# Substitutions in an antibody against a DUF5611 protein

The target is a DUF5611 domain-containing protein from Methanobacteriaceae, and the sequence shown may be just one domain of it.

Target sequence: MEVKVENYGFADKLDPEDKDMSFVTYKISKLAFSSLEFLKGNLEGDVKVKDDSLYLTIFYDDELFPFHSKEAKLKIDDFIAREEIEMTVFISSFLEDM

Starting antibody Fv: VH: QVQLQESGPGLVKPSETLSLTCTVSGFNIKRYALHWVRQAPGKGLEWLGVIRKDGKTYYNTPFTSRLTISVDTSKNQFSLKLSSVTAADTAVYYCARPQFFFGHHWGQGTLVTVSS VL: EIVLTQSPDFQSVTPKEKVTITCRASQSRRRMKHWYQQKPDQSPKLLIKHSSFHNSGIPSRFSGSGSGTDFTLTINSLEAEDAATYYCQQEKGGLYTFGQGTKLEIK

Co-folded model of the target and the binder:
């Protein structure tokens, strides 16, 4: 199983009703078919499946995500690395309940 | 800005049904599960149940026969109904929307007293 | 069902000292463990998520760790504002279980 942050940004680009929110889309790949179907049916958030990978989009308040400054670039790289680790741990634990 | 606010009667008579509403704003209600948690005076937190984004409900075992959780997306509201209440159901009731790795949003809580 | 047992139930502590709270799960699995702080008349506040990750804005004196069925919250230099009740919480398939709580008071 592998988790990568596929995309992130301002949520109103995805849905105008999500003004003042941000999003992160995670690509979860290298899954057994049964694991993919279990996650698809049970994960919170917006889930889409493409090419045997699951794409999970999570929405959160803008103030929790540093998009807006020159310092944000350095913080974004650290944030992305941490998010991939935390989501990997979360999905692994979630699949244990299968 | 994400907000959750519980509302309902502060006093409920024994054997009646406790009904609470959680009004939400600042996020798309269809994207998240919502949980109900309570805390009896001087006691710990007790998870009651959840309604997931697909409308499925899951209840803590002691409450499976008495608890109903529902959602009205047009009103941005979640609801809790607990039937056949006793004094043991006196508690502060919270609605909560956990969010994976970014913050958890809880209402302020509302005290419900079950008394004659 | 999973039962979470915290230890101690209550502790009176001196500022600047190290405090360790334990949470033991009745079943061993890679389960998500979270730690909450609750001050009187307030809603619970998430401190530690997924056993060891800080929630946003949480002071570095709080740390979490876990192995098998045993999970700990540590406060490395207790401050007066840390007097509160602490709960561990486990998530399994979106279902929650809370420990009974640990109350910390200042001597």
């Amino acid at each position: 199983m592998e988790v990568k942050v596929e995309n992130y940004g301002f949520a109103d680009k995805l849905d105008p009703e999500d003004k003042d929110m941000s999003f992160v889309t995670y690509k979860i790949s290298k899954l057994a078919f049964s694991s993919l179907e279990f996650l698809k049916g049970n994960l919170e958030g917006d889930v889409k499946v493409k090419d045997d990978s699951l794409y999970l989009t999570i929405f959160y308040d803008d103030e929790l995500f540093p998009f807006h400054s020159k310092e944000a670039k350095l913080k974004i790289d650290d944030f992305i690395a941490r998010e991939e680790i935390e989501m990997t741990v979360f999905i692994s634990s979630f699949l244990e309940d299968m | 800005q994400v907000q959750l606010q519980e509302s309902g009667p502060g006093l409920v008579k024994p054997s009646e049904t406790l009904s609470l509403t959680c009004t939400v704003s600042g996020f798309n209600i269809k994207r998240y599960a919502l949980h109900w948690v309570r805390q009896a005076p001087g006691k710990g937190l007790e998870w009651l149940g959840v309604i997931r984004k697909d409308g499925k409900t899951y209840y803590n075992t002691p409450f499976t026969s008495r608890l109903t959780i529902s959602v009205d997306t047009s009103k941005n509201q979640f609801s809790l109904k607990l039937s056949s209440v006793t004094a043991a159901d006196t508690a502060v009731y919270y609605c909560a929307r956990p969010q994976f790795f970014f913050g958890h949003h809880w209402g302020q809580g509302t005290l419900v007293t079950v008394s004659s | 069902e999973i039962v979470l047992t915290q230890s101690p139930d209550f502790q009176s502590v001196t500022p600047k000292e190290k405090v360790t709270i334990t949470c033991r799960a009745s079943q061993s699995r890679r389960r998500m463990k979270h730690w909450y702080q609750q001050k009187p008349d307030q809603s619970p506040k998430l401190l530690i998520k997924h056993s060891s990750f800080h929630n946003s804005g949480i002071p570095s004196r709080f740390s979490g760790s876990g192995s098998g069925t045993d999970f700990t919250l540590t406060i490395n230099s207790l401050e007066a504002e840390d007097a509160a009740t602490y709960y561990c919480q486990q998530e399994k398939g979106g279902l929650y279980t809370f420990g009974q709580g640990t109350k910390l008071e200042i001597k």

The target site includes acidic loop residues (D15, E17, D18, E44, D46), strand residues (M21, L56, I58, F59, D61) and a helical stretch from R82 to D97 that mixes charged and hydrophobic side chains.

HC and LC mark the binder's heavy and light chains, each numbered sequentially rather than by an antibody scheme. All structures, and all verdicts on whether binding rises, falls or holds, are computed rather than measured. Each mutant is made from and compared with the parent, the best design so far.

## 1. HC Q99V

Does HC Q99V improve binding to the target?

Prediction: No, it is roughly neutral. The substitution replaces a polar amide in CDR-H3 with a small, branched hydrophobic group. Neither the starting design nor the mutant can be placed reliably on the target, so contacts offer no explanation. The starting design remains the parent.

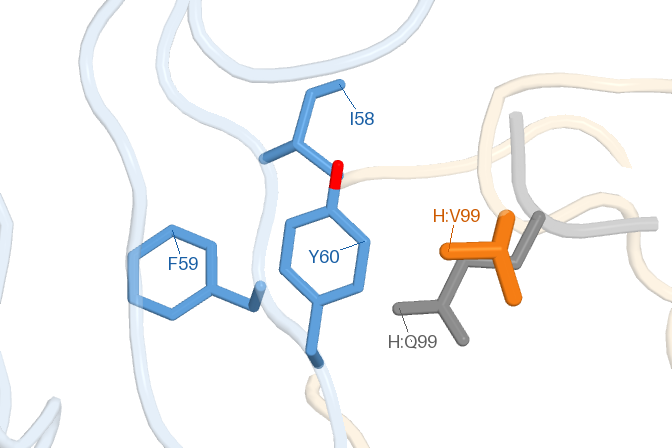
HC Q99V, with the old side chain in gray, the new one in orange, and target I58, F59 and Y60 in blue. Dashes in these pictures mark polar contacts in a single prediction; only those that persist from model to model count as bonds in the text.

## 2. HC F102I + LC R30L + LC E91R

What happens to binding if we go with HC F102I + LC R30L + LC E91R?

Prediction: Binding gets weaker. CDR-H3 loses an aromatic ring, CDR-L1 loses a positive charge, and a CDR-L3 charge flips from negative to positive. The binding geometry stays uncertain, and the three effects cannot be separated. The parent is kept.

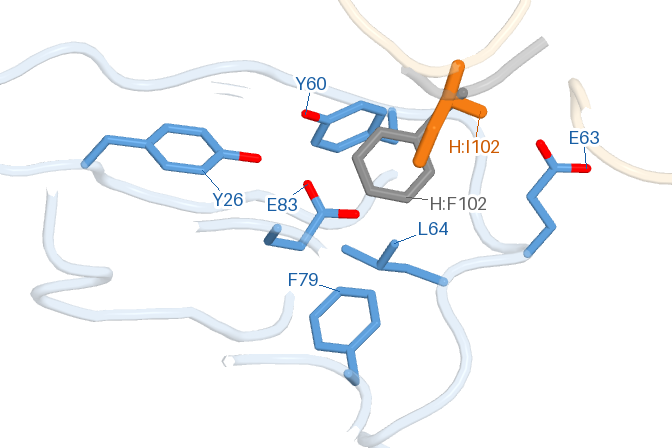
HC F102I with target Y26, Y60, F79 and E83.

## 3. LC R30Y + LC E91K

Does LC R30Y + LC E91K leave the antibody binding better or worse than the parent?

Prediction: Worse. Tyrosine replaces arginine in CDR-L1, and the CDR-L3 glutamate again becomes basic. A positive charge at LC 91 might seem to suit an acidic target, but neither mutant carrying one benefits. No dependable contacts show why, and the pair is dropped.

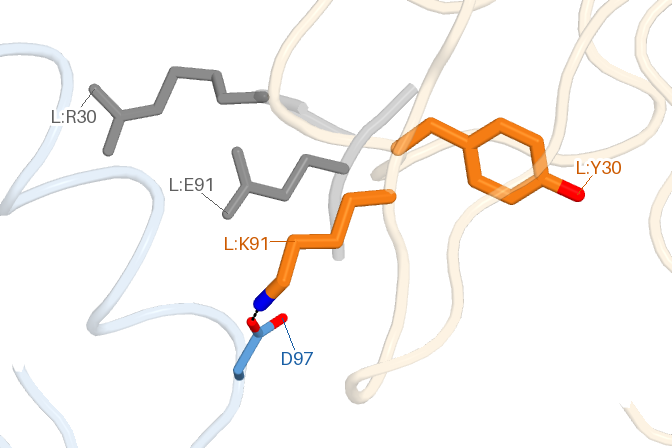
LC R30Y + LC E91K near target D97, with the old binder laid onto the new pose.

## 4. HC F101M + LC H54L

Does HC F101M + LC H54L tend to improve or spoil binding?

Prediction: It seems to do neither. Flexible methionine keeps the CDR-H3 position hydrophobic, while leucine replaces a polar ring in CDR-L2. The antibody still has no well-defined placement, and neither substitution is carried forward.

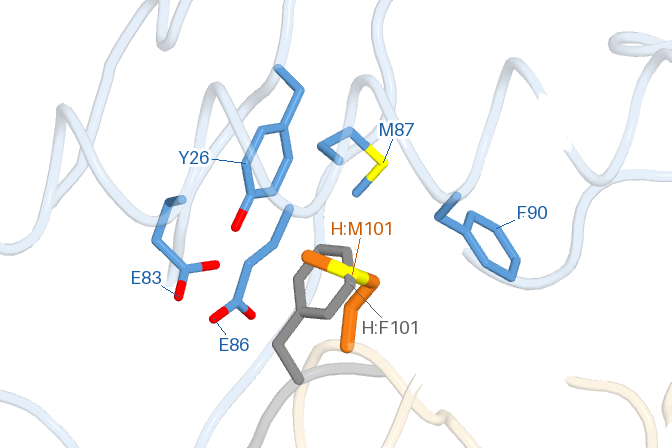
HC F101M with target Y26, E83, E86, M87 and F90.

## 5. HC N28F + LC E91Q

Does HC N28F + LC E91Q improve binding?

Prediction: No, it makes binding worse. CDR-H1 gains a bulky ring and CDR-L3 loses a negative charge, with no trustworthy pose to interpret. Every mutant replacing LC E91 has fared worse, which hints that the glutamate is useful, though it is never changed alone. The parent stays.

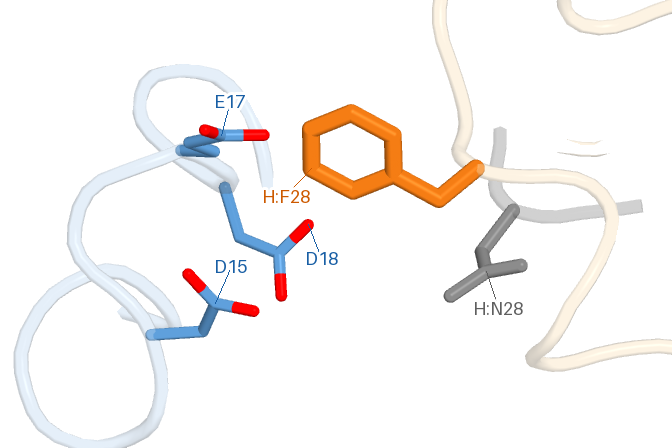
HC N28F with target D15, E17 and D18.

## 6. LC F53E

What happens to binding with LC F53E?

Prediction: It weakens. This lone substitution turns a hydrophobic CDR-L2 ring into a carboxylate. The pose is unresolved, so the cause can only be inferred: nonpolar surface may be needed here, or extra negative charge may suit an acidic target poorly. LC F53 is retained.

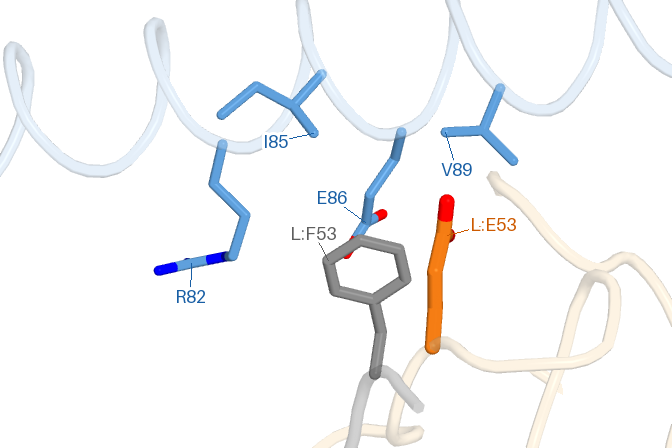
LC F53E with target R82, I85, E86 and V89.

## 7. HC Y32N + LC H50F + LC F53N

Is binding better or worse than the parent's with HC Y32N + LC H50F + LC F53N?

Prediction: Worse. Small amides replace aromatic rings in CDR-H1 and CDR-L2, while LC 50, also in CDR-L2, becomes more hydrophobic. The result fits a need for nonpolar bulk at LC 53, but the accompanying substitutions and an uncertain pose leave that unproven. The mutant is discarded.

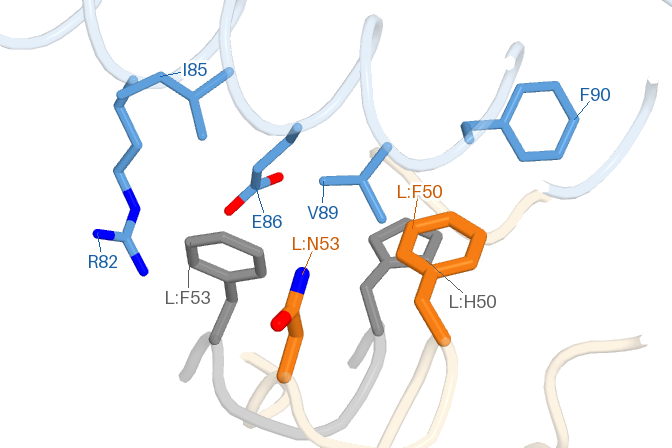
LC F53N + LC H50F with target R82, I85, E86, V89 and F90.

## 8. HC K53T

Would HC K53T tend to improve or spoil binding?

Prediction: It tends to improve it. With a short, neutral threonine replacing lysine in CDR-H2, the antibody takes up a well-defined position for the first time. HC T53 only grazes target E44, so the benefit may come from removing the long lysine more than from any new contact. This mutant becomes the parent.

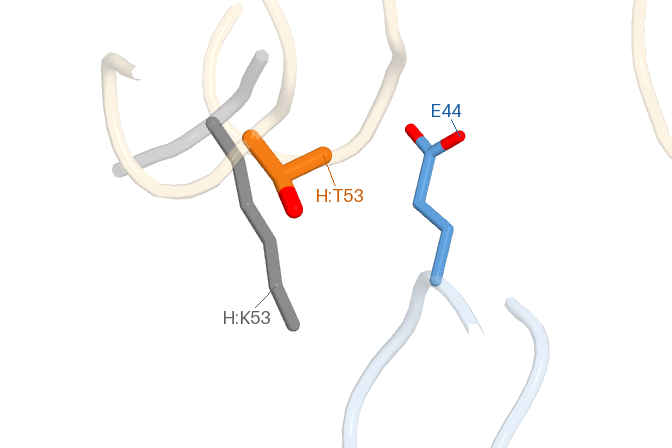
HC K53T near target E44, with the old binder laid onto the new pose.

## 9. LC R30Y

Does LC R30Y on its own improve binding?

Prediction: No, it is roughly neutral. The CDR-L1 arginine merely brushes target S93 and D97, and tyrosine brushes only D97. Elsewhere, HC R31 gains packing against target D18, while HC F100 loses it with target I58 and F90, and HC F102 with target E83. The parent stays. This result points toward LC E91K as the liability in mutant 3, although the parent differs.

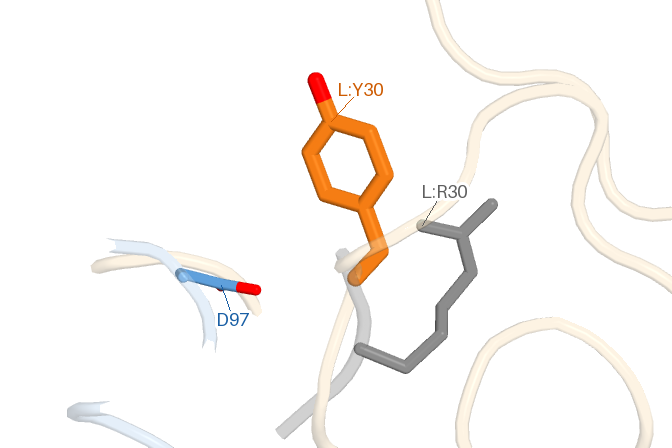
LC R30Y with target D97.

## 10. HC K30H + LC R29Y

What happens to binding if we go with HC K30H + LC R29Y?

Prediction: Binding gets weaker. In the parent, HC K30 in CDR-H1 forms a salt bridge with target E17, while LC R29 in CDR-L1 scarcely reaches target D97. The mutant has no reliable pose and is dropped. Histidine is shorter than lysine and mostly uncharged, so loss of the bridge is a plausible, though not isolated, cause.

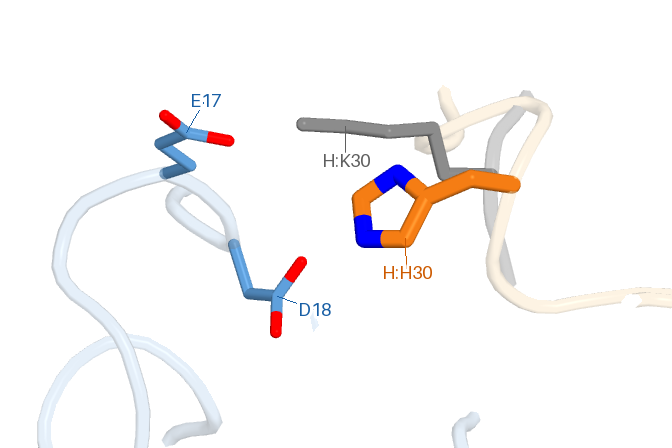
HC K30H with target E17 and D18.

## 11. LC R29N + LC H50W

Does LC R29N + LC H50W leave binding better or worse than the parent's?

Prediction: Neither; it looks about equal. Tryptophan extends the packing of LC 50 from target F90 to V89 as well, and LC 29 shifts its faint contact from target D97 to E96. LC R30 gains a salt bridge to target E96, and LC R31 a hydrogen bond to the target S93 backbone. However, HC F100 loses packing against target I58 and F90, and LC M32 against F90. Gains and losses may cancel, and the parent is kept.

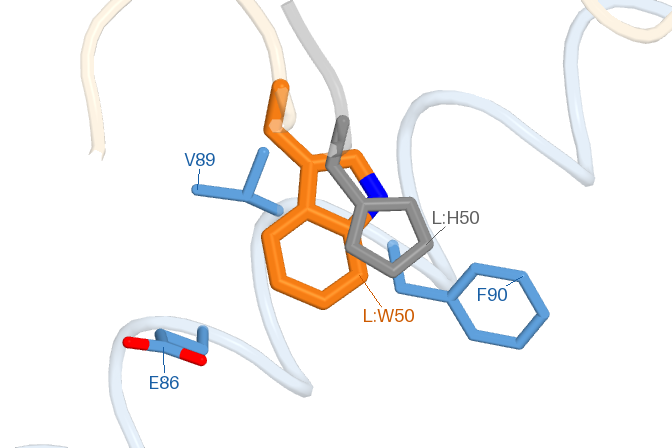
LC H50W with target E86, V89 and F90.

## 12. HC K30H + HC R52H + LC R29F

Does HC K30H + HC R52H + LC R29F tend to improve or spoil binding?

Prediction: It spoils it badly, and the pose becomes uncertain. Histidines replace both HC K30, which pairs with target E17, and HC R52 in CDR-H2, which lies against target E44 and forms a salt bridge with it. LC R29 has only a glancing contact with target D97 to lose. Removing the second bridge may explain why this mutant falls further than mutant 10. It is discarded.

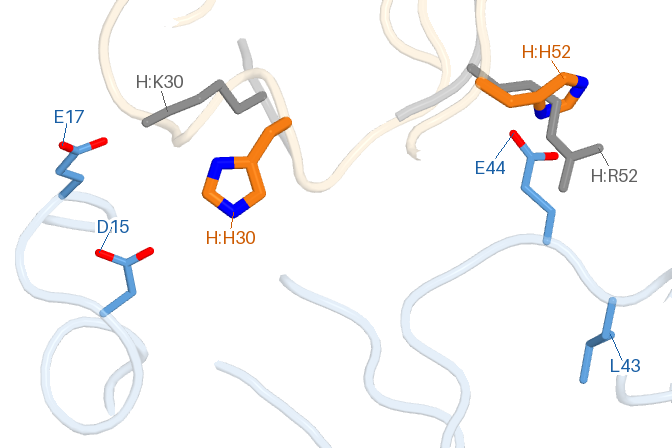
HC R52H + HC K30H with target D15, E17, L43 and E44.

## 13. LC R31N

Does LC R31N improve binding to the target?

Prediction: Yes. The CDR-L1 arginine rests against target S93, F94 and D97, whereas asparagine only skims S93 and D97. Meanwhile, HC Y32 gains packing with target F59, and LC H50 meets target E86 and hydrogen-bonds to it. HC F100 loses packing with target I58 and F90, and LC M32 with F90. The smaller side chain may let the antibody settle differently, though these mixed changes do not clearly explain the gain. This is the new parent.

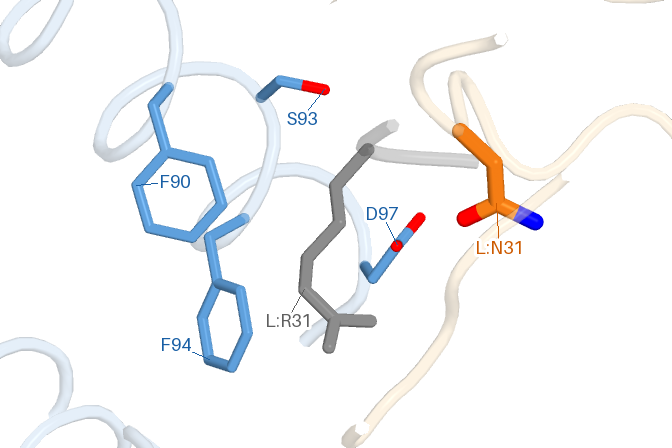
LC R31N with target F90, S93, F94 and D97.

## 14. HC Q99T + LC K49H

What happens to binding with HC Q99T + LC K49H?

Prediction: It gets far weaker, and no clear pose remains. In the parent, HC Q99 sits lightly by target I58 and F59, while the framework residue LC K49 forms a salt bridge with target E86. Losing that charge pair seems the likelier cause, but a shorter, branched residue could also disturb CDR-H3. Neither substitution is kept.

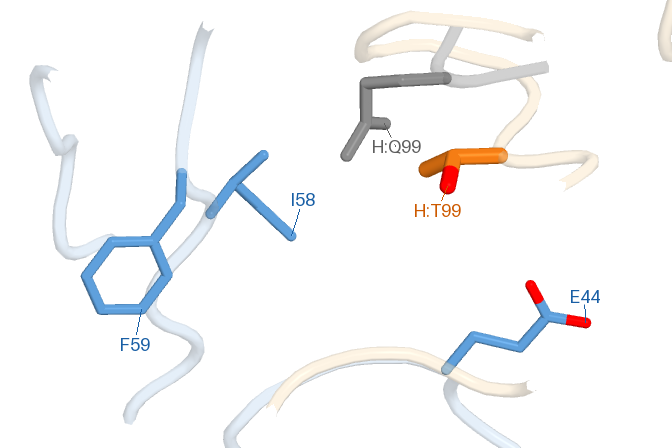
HC Q99T with target E44, I58 and F59.

## 15. HC K30R + HC Y32F + LC M32I

Is the antibody a better or worse binder with HC K30R + HC Y32F + LC M32I?

Prediction: Better. Unlike histidine, arginine keeps HC 30 positive, and its broad guanidinium bridges to target D15 and D18 in place of E17. HC F32 preserves the ring's packing against target M21 and F59, giving up tyrosine's hydrogen bond to the F59 backbone. In CDR-L1, LC 32 moves from target V89 and S93 to F90 and S93. LC K92 gains contact with target D97, while HC R52 loses its salt bridge to target E44. All three substitutions enter the parent, their separate contributions unknown.

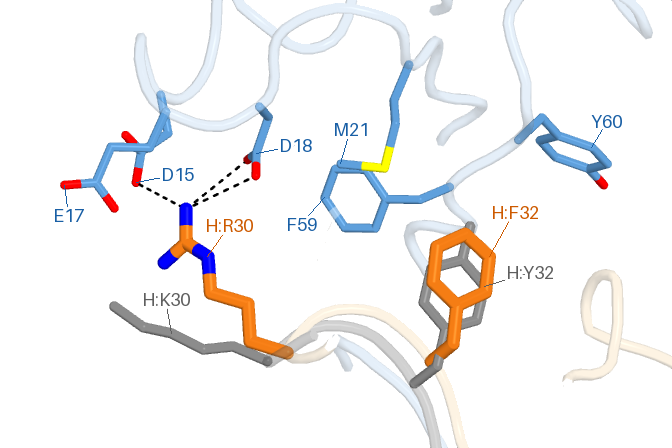
HC Y32F + HC K30R with target D15, E17, D18, M21 and F59.

## 16. HC P98G + LC R30S

Would HC P98G + LC R30S tend to improve or spoil binding?

Prediction: It tends to improve it. Serine gives up the packing and salt bridge that LC R30 makes with target E96 in this parent. In CDR-H3, proline has no lasting contact, and glycine just reaches target E44. Nearby, HC Q99 now packs against target I58, and the HC F100 backbone hydrogen-bonds to target E44, although HC F101 loses packing with target F90 and LC I32 with target S93. Glycine may free the loop to fit more closely, but neither substitution is tested alone. Both are carried forward.

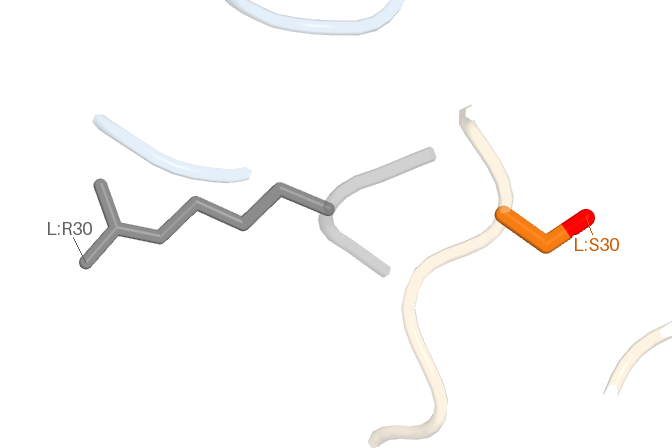
LC R30S, with the old binder laid onto the new pose and no target residue close enough to draw.

## 17. HC N28S + HC F100L

Does HC N28S + HC F100L improve binding?

Prediction: Yes. In CDR-H1, serine keeps asparagine's hydrogen bond to target D18 and contact with M21, and adds a hydrogen bond to the target E17 backbone. In CDR-H3, leucine keeps phenylalanine's packing with target I58, M87 and F90 and also reaches L43, E44 and L56. Its backbone hydrogen bond to target E44 persists. A branched aliphatic group may fit this patch better than a flat ring, though serine could share the credit. The mutant becomes the parent.

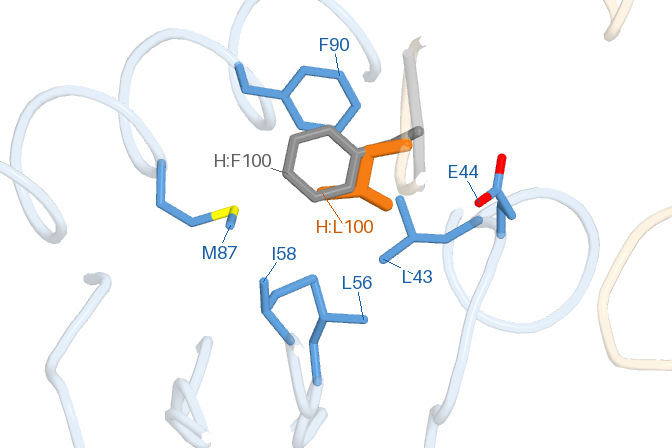
HC F100L with target L43, E44, L56, I58, M87 and F90.

## 18. HC F32N + HC K56R + HC L100Y

What happens to binding if we go with HC F32N + HC K56R + HC L100Y?

Prediction: Binding gets weaker. Asparagine at HC 32 loses the ring's contacts with target M21 and F59. Tyrosine at HC 100 still meets target L56, I58, M87 and F90, but loses L43 and E44, including the hydrogen bond. In CDR-H2, HC R56 turns a faint contact with target G41 into a hydrogen bond to its backbone. HC V2 shifts from target D61 to M21, and HC S28 rearranges its hydrogen bonds along the acidic loop. The lost packing probably outweighs the gains, and the parent stays.

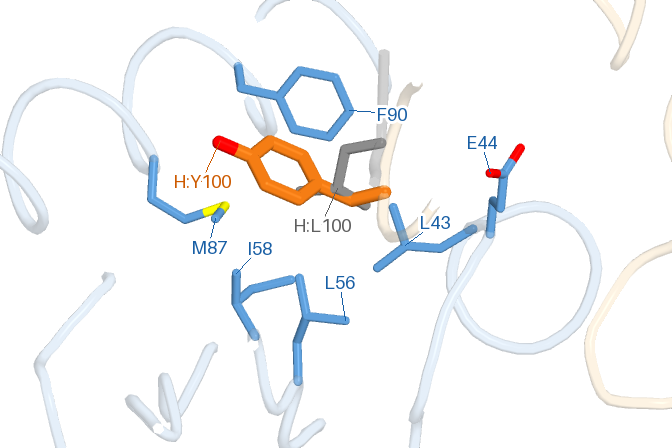
HC L100Y with target L43, E44, L56, I58, M87 and F90.

## The best design

Mutant 17 is the best overall, with a confidently modelled interface and far better predicted binding than the start. It carries HC N28S + K30R + Y32F + K53T + P98G + F100L and LC R30S + R31N + M32I.

Final sequence: VH: QVQLQESGPGLVKPSETLSLTCTVSGFSIRRFALHWVRQAPGKGLEWLGVIRTDGKTYYNTPFTSRLTISVDTSKNQFSLKLSSVTAADTAVYYCARGQLFFGHHWGQGTLVTVSS VL: EIVLTQSPDFQSVTPKEKVTITCRASQSRSNIKHWYQQKPDQSPKLLIKHSSFHNSGIPSRFSGSGSGTDFTLTINSLEAEDAATYYCQQEKGGLYTFGQGTKLEIK

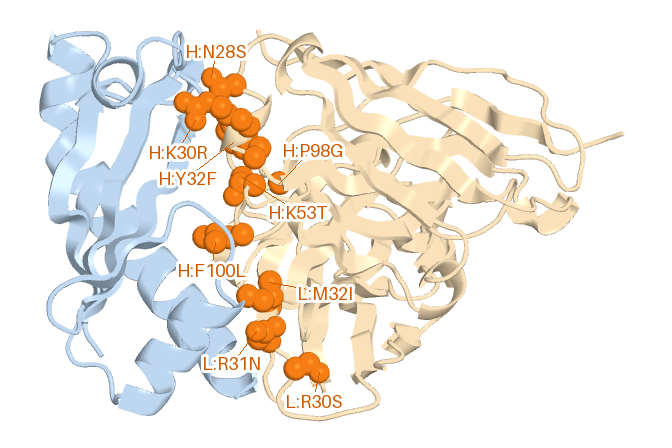
The final complex, with the target in pale blue, the binder in pale orange, and side chains that differ from the start as orange spheres.

## What this target wants

The predictions favor a hydrophobic center. Leucine at HC 100 sits among target L43, L56, I58, M87 and F90, and an aromatic ring at HC 32 covers target M21 and F59. HC Q99 packs against target I58 and hydrogen-bonds to the F59 backbone. Along the helix, LC I32 and H50 meet target F90, while LC F53 lies against target I85, E86 and V89.

Around that center, they favor positive side chains with specific partners: HC R30 with target D15 and D18, HC R31 with target D18 and D46, HC R97 with target D61, and LC K49 with target E86. HC R52 lies against target E44 and hydrogen-bonds to the N42 backbone, and a small polar residue at HC 28 suits the acidic loop. Positive charge is not favored everywhere: shorter neutral residues improve predicted binding at HC 53 and LC 31, as does serine at LC 30 together with glycine at HC 98.

The predictions argue against glutamate at LC 53. On the evidence of combined substitutions only, they also discourage asparagine at HC 32 or LC 53, histidine at HC 30, HC 52 or LC 49, tyrosine at HC 100, and replacing LC E91.